Antibody Fv design against a Stormageddonvirus KOW domain-containing protein

The binder covered a surface made mostly of β-strands, together with their connecting loops and a short helix. Exposed aromatic and aliphatic side chains lay across it, with a lysine-rich turn at one side. The target was a KOW domain-containing protein from Stormageddonvirus, and the sequence used may be just one domain of it. All structures and all changes in binding described here were computed, not measured.

Target sequence: MSENLTQQLRDLKEGDTVVYQGRDHKVFRVKGKWIGLIDPERERMFSTNEKGVVQGPVAHFAVPLTEVDLTS

Starting Fv: VH: EVQLVESGGGLVQPGGSLRLSCAASGFSVYTKMVHWVRQAPGKGLEWVAYIKPQYDDTDYADSVKGRFTISADTSKNTAYLQMNSLRAEDTAVYYCSRFTLGSYDPNDGTYWGQGTLVTVSS VL: DIQMTQSPSSLSASVGDRVTITCRASQAVDVFLAWYQQKPGKAPKLLIYAVNNLESGVPSRFSGSGSGTDFTLTISSLQPEDFATYYCQSLDDKVTFGQGTKVEIK

Binder residues and edits are marked HC (heavy chain) or LC (light chain), and residues without either mark belong to the target. Numbering runs sequentially along each chain and follows no antibody convention. A script chose the edits. Each trial was made on, and compared with, the best design up to that point, called the reference, which was initially the starting Fv.

Trial 1. LC L91Y + D92N changed neighbouring residues in CDR-L3. LC Leu91 had rested against Trp34. LC Asp92 had formed a salt bridge with Lys31 and hydrogen-bonded to the backbone of Gly32, while its own backbone bonded to Lys33 and Trp34. The predicted binding outcome, relative to the reference, was a large loss, and both edits were dropped. No reliable pose emerged, so new contacts could not be read. Asparagine keeps the shape of aspartate but lacks its charge, and tyrosine needs more room than leucine; either change could have been responsible.

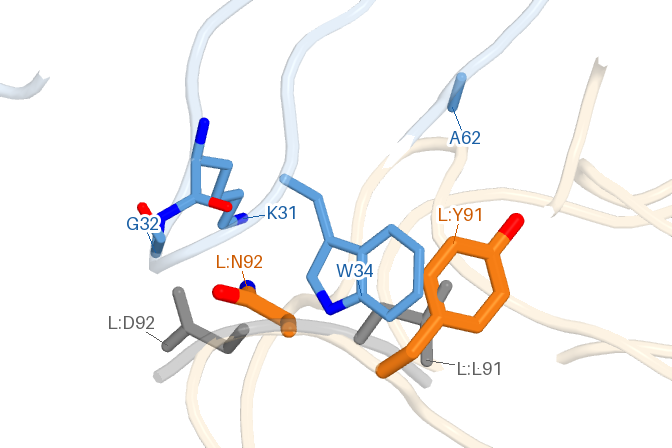
LC L91Y + D92N near target Lys31, Gly32, Trp34 and Ala62, with old side chains in gray, new ones in orange and target residues in blue. Here and below, any dashes link polar atoms that lie close in one sampled model; the description keeps to bonds found in a majority of the models.

Trial 2. LC D30F replaced a CDR-L1 aspartate that had lain against Arg29 and formed a salt bridge with it. With this edit, the modelled association with the target seemed to deteriorate, and the reference stood. The variant could not be placed with confidence. A phenyl ring can stack on an arginine but cannot balance its charge, so the missing ion pair was a plausible cause.

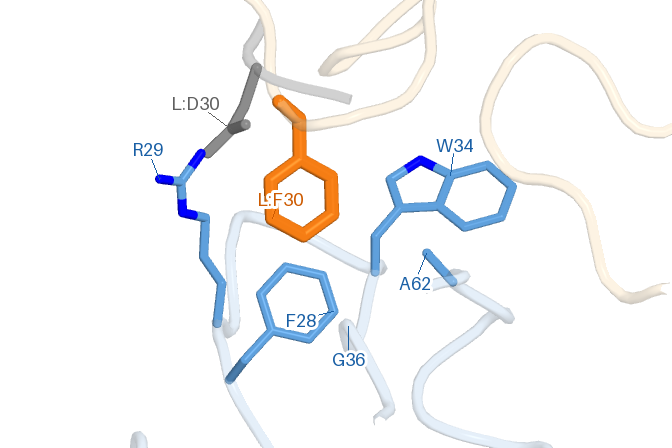
LC D30F beside target Phe28, Arg29 and Trp34.

Trial 3. LC F32I altered a CDR-L1 residue whose ring had nestled among Arg29, Val30, Lys31, Trp34, Ile35, Gly36 and Ala62. What the edit did was reduce predicted binding sharply, and it was discarded. There was no trustworthy model of the complex. Isoleucine is also hydrophobic, but it is shorter and branches next to the backbone, so it may have been unable to reach along these strands.

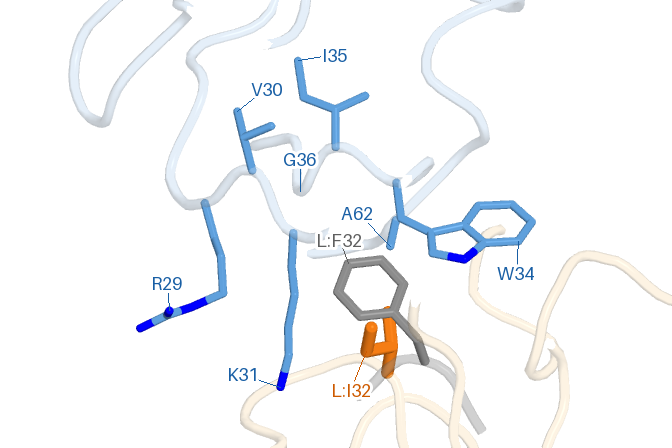
LC F32I among target Arg29, Lys31, Trp34 and Ala62.

Trial 4. HC D105S + LC D92Y removed an acid from each CDR3. HC Asp105 had hydrogen-bonded to Gln21, and LC Asp92 had held the turn running from Lys31 to Trp34. The predicted outcome was a large loss of affinity, and neither edit was kept. The pose was too uncertain to interpret. Giving up the salt bridge to Lys31 for a bulky neutral ring looked costly, but this trial could not separate that from the effect of the serine.

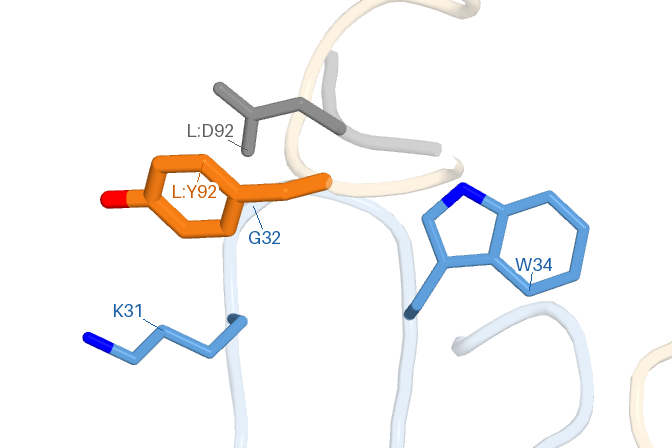
LC D92Y, one of the trial's two edits, beside target Lys31, Gly32 and Trp34.

Trial 5. HC T100M lengthened a CDR-H3 residue that had sat against Val63. In silico, the edit lowered affinity for the target, and the threonine stayed. No dependable pose was obtained, leaving the cause open. A compact, branched side chain may have suited the space next to Val63, or supported the loop's shape, better than a long flexible one.

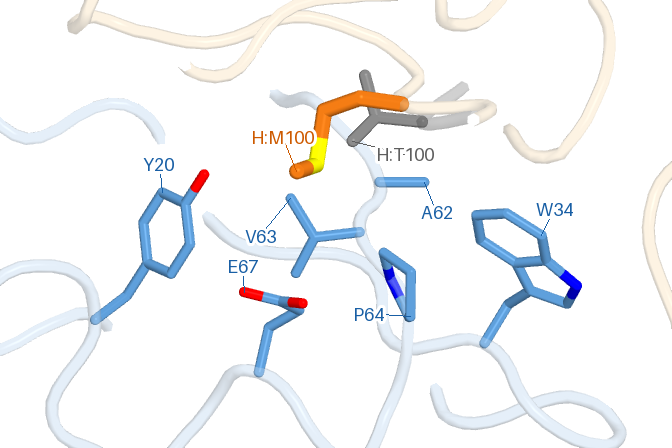
HC T100M near target Ala62, Val63 and Pro64.

Trial 6. HC K32S shortened a CDR-H1 lysine that had formed a salt bridge with Glu67 in the short helix. Against the reference, the computed binding outcome was a loss, and the edit was set aside. The placement of the variant was uncertain. Serine has neither the reach nor the positive charge to pair with Glu67. That pairing may have mattered more because HC Asp108 also lay near the glutamate, putting like charges close together.

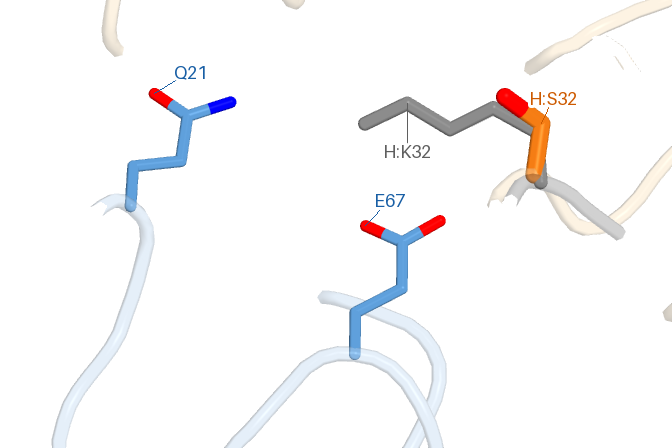
HC K32S with target Gln21 and Glu67.

Trial 7. LC D30R + D92E changed the aspartates that had paired with Arg29 and Lys31, respectively. With these edits, the predicted association seemed to deteriorate severely, and the reference was unchanged. The complex again had no well-defined arrangement. LC Arg30 would have brought a positive charge up to Arg29, while LC Glu92 kept its charge but carried it one carbon farther out, perhaps too far for the turn. Their separate contributions were unknown.

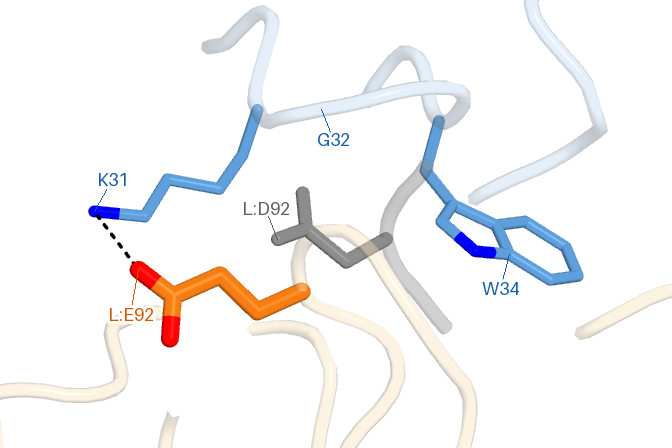
LC D92E, one of the trial's two edits, beside target Lys31, Gly32 and Trp34.

Trial 8. HC Y104G removed a CDR-H3 side chain that had touched Tyr20, His25, Asp39 and Phe61 and hydrogen-bonded to His25. Its modelled effect was to reduce binding, so it was not carried forward. No pose could be assigned with confidence. Glycine offers no side chain to cover this patch and makes a loop more flexible, and both effects probably counted against it.

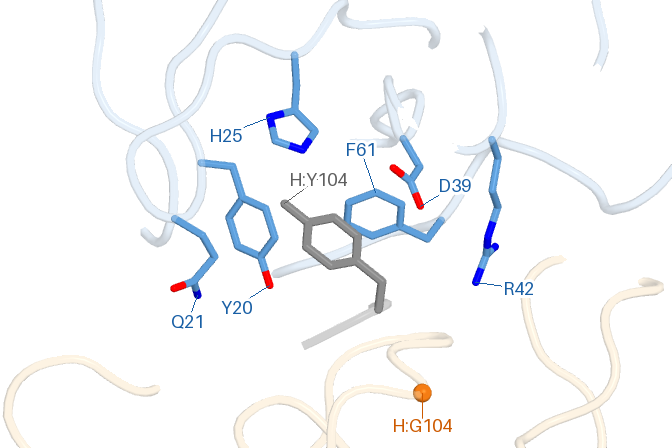
HC Y104G laid onto the earlier design's pose, near target Tyr20, His25, Asp39 and Phe61.

Trial 9. HC D105F put an aromatic ring in place of the CDR-H3 aspartate that had hydrogen-bonded to Gln21. The predicted outcome was a large gain of affinity, and the variant became the reference. HC Phe105 lay against Tyr20, Gln21, Arg23 and His25, and LC Val31 picked up contact with Arg29. Hydrogen bonds from HC Lys52 to Thr66 and from HC Ser103 to Tyr20 were lost, as was the packing of HC Leu101 on Ala62. The ring and guanidinium faces of this patch probably offered more to a broad nonpolar side chain than an exposed hydrogen bond had been worth.

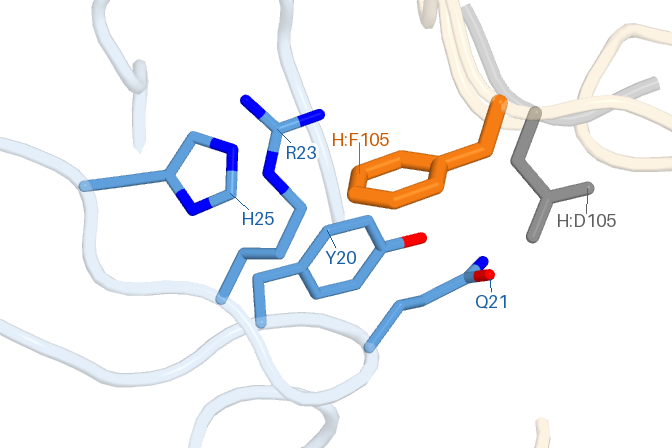
HC D105F with target Tyr20, Gln21, Arg23 and His25.

Trial 10. LC D92Y was made alone on the new reference, where LC Asp92 had retained its salt bridge to Lys31 and its backbone hydrogen bonds with Lys33 and Trp34. In silico, affinity for the target fell steeply, and the edit was rejected. No credible pose was found. The tyrosine was therefore damaging by itself and could have accounted for the result of trial 4. The lysine-rich turn appeared to need a small acid at this position.

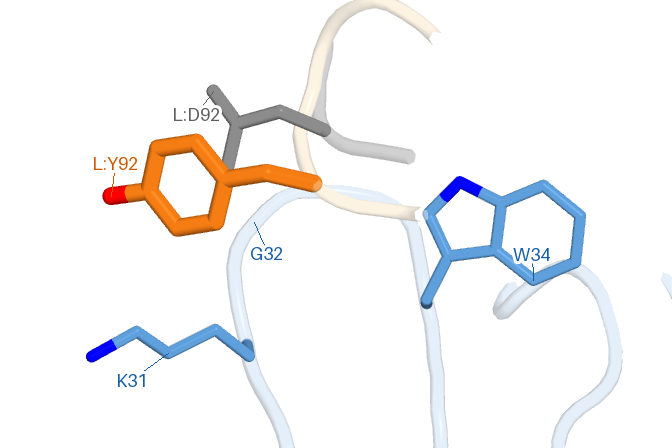
LC D92Y beside target Lys31, Gly32 and Trp34.

Trial 11. HC L101W enlarged a CDR-H3 residue whose only steady contact had been a backbone-to-backbone hydrogen bond with Ala62. Compared with the reference, the predicted binding outcome was a gain, and this design took its place. HC Trp101 kept the hydrogen bond and also packed against Ala62, and HC Met33 came into contact with Trp34. LC Phe32 drew away from Gly36 and Ala62, and LC Asp30 no longer packed against Arg29. The small alanine probably left room for an indole to fill without disturbing the backbone pairing.

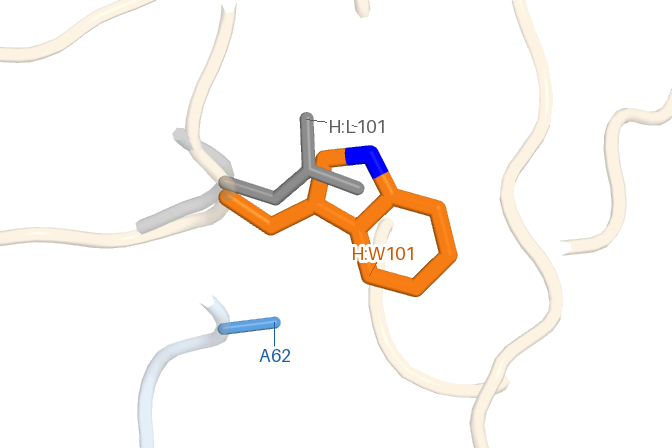
HC L101W next to target Ala62.

Trial 12. HC Y104W + LC A50L enlarged a residue in CDR-H3 and another in CDR-L2. HC Tyr104 had hydrogen-bonded to His25 and touched His25, Asp39, Pro40 and Phe61, while LC Ala50 had touched only His60. With this pair, the computed association seemed to improve, and both edits entered the reference. HC Trp104 lay on a different patch, formed by Arg42, Met45 and Pro57, and LC Leu50 reached Phe28 and Phe61 as well as His60. Elsewhere, HC Tyr55 met Met1, LC Asn53 met Val58 and the LC Ala28 backbone bonded to Lys31, while LC Val31 left Phe28. Both new side chains plausibly buried more nonpolar surface, but neither was tested alone.

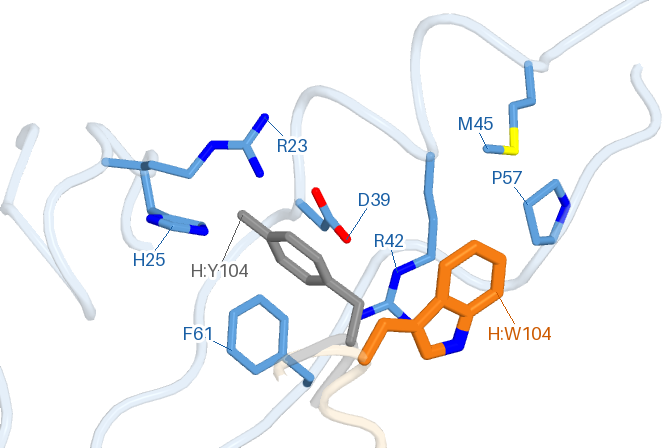
HC Y104W, one of the trial's two edits, with target His25, Arg42, Met45, Pro57 and Phe61.

Trial 13. HC T31N exchanged one small polar residue for another in CDR-H1, where the threonine had only grazed Glu67. The edit left predicted binding essentially as it was and was not adopted. The asparagine was just as distant from Glu67, and HC Tyr55 lost touch with Met1. This position probably lay too far out on the rim for such a modest change to matter.

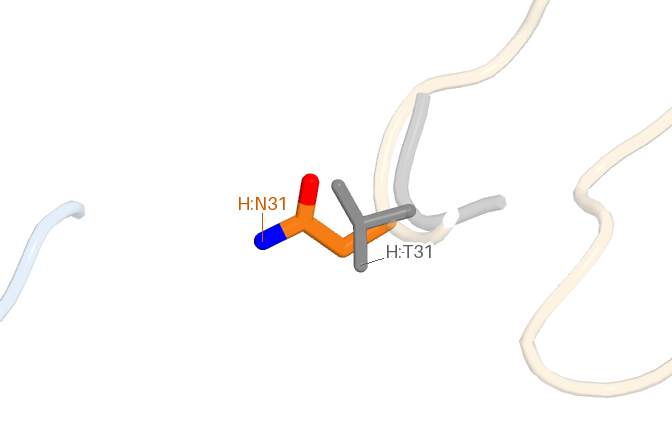
HC T31N, with no target residue close enough to be drawn.

Trial 14. HC V34I added a methylene group to a CDR-H1 residue that had made no consistent contact with the target. The predicted outcome was no real change in affinity, and the valine was retained. The isoleucine did not engage the target either. This position usually points into the antibody domain, which apparently accommodated the slightly larger side chain.

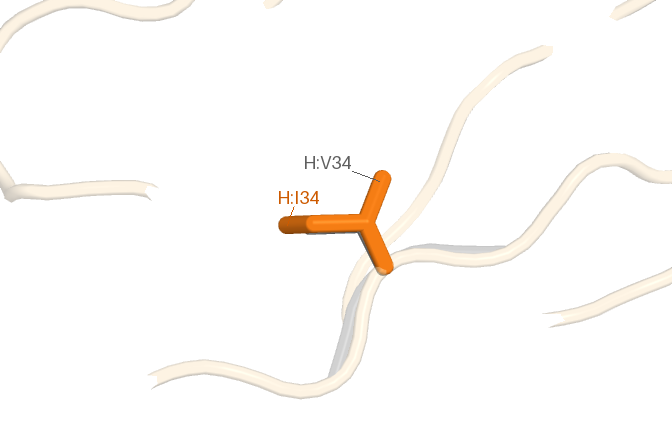
HC V34I, which had no target residue near enough to show.

Trial 15. LC F32M replaced the CDR-L1 ring, which in this reference had contacted Arg29, Lys31, Trp34, Ile35 and Ala62. In silico, affinity was about the same, and the reference stood. LC Met32 touched only Arg29 and Lys31, though LC Asp30 and LC Asp92 added packing against those same residues. The contacts of HC Trp104 with Pro57, LC Ala28 with Lys31 and LC Asn53 with Val58 were lost. A long unbranched side chain may have fitted where isoleucine had not in trial 3. However, the edits adopted since then could also have made the interface less dependent on this position.

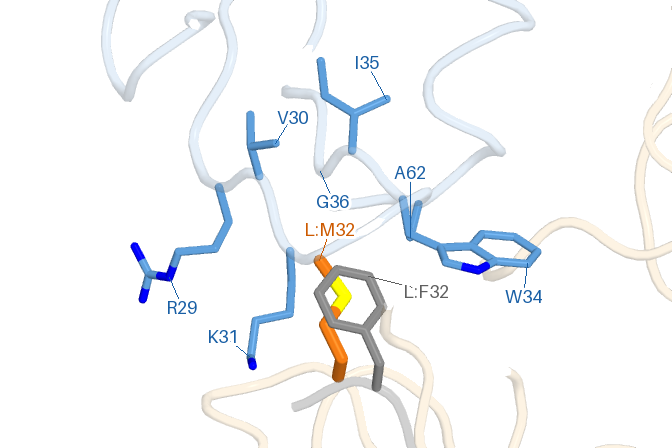
LC F32M among target Arg29, Lys31, Trp34 and Ala62.

Trial 16. HC F99Y + LC D92R changed both CDR3 loops near Trp34. HC Phe99 had leaned on that tryptophan, and LC Asp92 had paired with Lys31 and hydrogen-bonded along Gly32, Lys33 and Trp34. The computed binding outcome relative to the reference was a large loss, and the pair was discarded. HC Tyr99 still lay on Trp34. LC Arg92 kept the backbone bond to Trp34 but lost those to Gly32 and Lys33, and it pressed its positive charge close to Lys31. Farther away, HC Gly102 lost a backbone hydrogen bond to Arg42 and HC Trp104 left Met45. The charge reversal was the likelier cause, although the added hydroxyl was not tested separately.

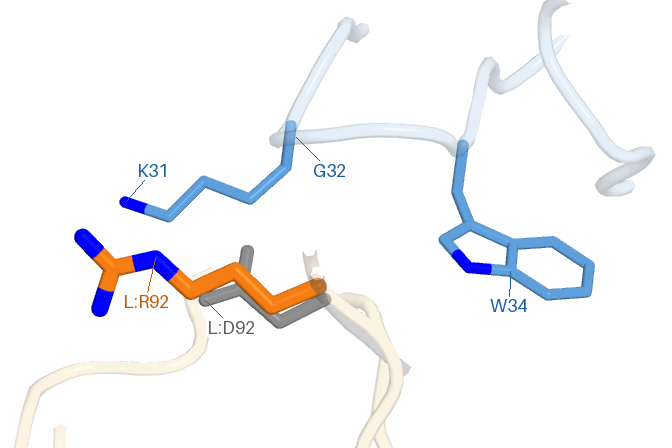
LC D92R, one of the trial's two edits, beside target Lys31, Gly32 and Trp34.

Trial 17. HC D57E + LC N53S edited CDR-H2 and CDR-L2. HC Asp57 had formed a salt bridge with Lys33, and LC Asn53 had rested on Val58. With these edits, the predicted association seemed to hold, and the reference was kept. HC Glu57 left Lys33 and only brushed Thr66, and LC Ser53 scarcely reached Val58. HC Asp59 took over the salt bridge to Lys33, which may explain why so little changed. HC Asp108 also settled against Tyr20 and close to the like-charged Glu67, and HC Tyr55 lost contact with Met1.

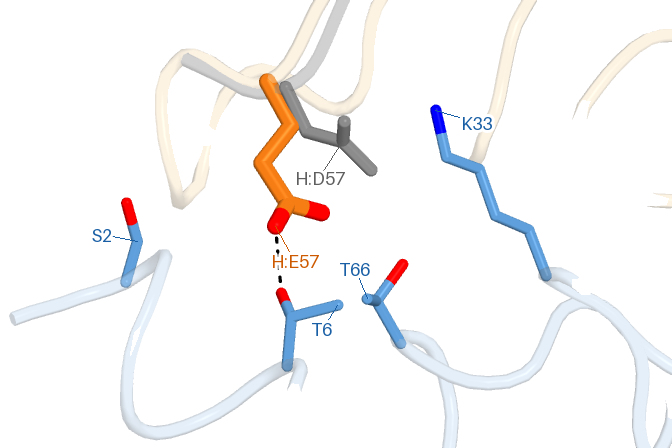
HC D57E, one of the trial's two edits, near target Lys33 and Thr66.

The best design overall was the one from trial 12, carrying HC L101W + Y104W + D105F and LC A50L. Its predicted binding was far better than that of the starting Fv, and its interface was modelled with confidence.

Final Fv: VH: EVQLVESGGGLVQPGGSLRLSCAASGFSVYTKMVHWVRQAPGKGLEWVAYIKPQYDDTDYADSVKGRFTISADTSKNTAYLQMNSLRAEDTAVYYCSRFTWGSWFPNDGTYWGQGTLVTVSS VL: DIQMTQSPSSLSASVGDRVTITCRASQAVDVFLAWYQQKPGKAPKLLIYLVNNLESGVPSRFSGSGSGTDFTLTISSLQPEDFATYYCQSLDDKVTFGQGTKVEIK

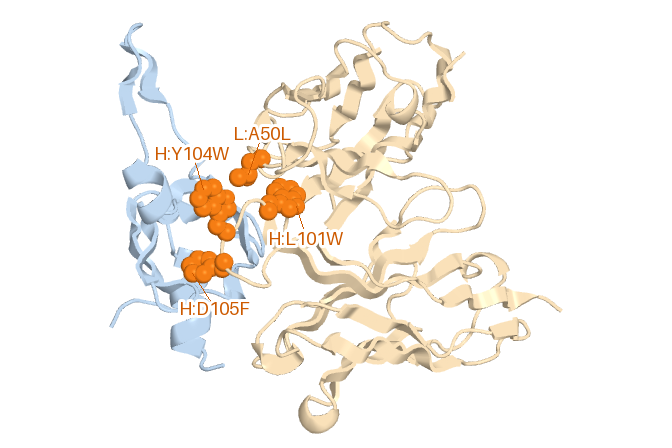
The whole final complex, with the target in pale blue, the binder in pale orange and the side chains that differ from the start as orange spheres.

Against this target, the predictions favored large aromatic side chains in CDR-H3. The clearest case was HC Phe105 over Tyr20, Gln21, Arg23 and His25, followed by HC Trp101 at Ala62. HC Trp104 against Arg42, Met45 and Pro57 and LC Leu50 against Phe28, His60 and Phe61 were favored as a pair. HC Met33, HC Phe99 and LC Leu91 supplied nonpolar contact with Trp34, and LC position 32 accepted phenylalanine or, in the improved design, methionine.

Around this packing, the predictions favored complementary charges: LC Asp92 at Lys31, LC Asp30 at Arg29 and HC Lys32 at Glu67. Every variant that replaced LC Asp92 was predicted to bind far worse, although only tyrosine was tested alone. Lys33 also had an acidic partner, which could come from either HC position 57 or 59. The changes to avoid were removing or reversing those charges, stripping the side chain from HC position 104, and placing methionine at HC position 100 or isoleucine at LC position 32. Conservative edits at HC positions 31 and 34, which made little or no contact with the target, offered no predicted benefit.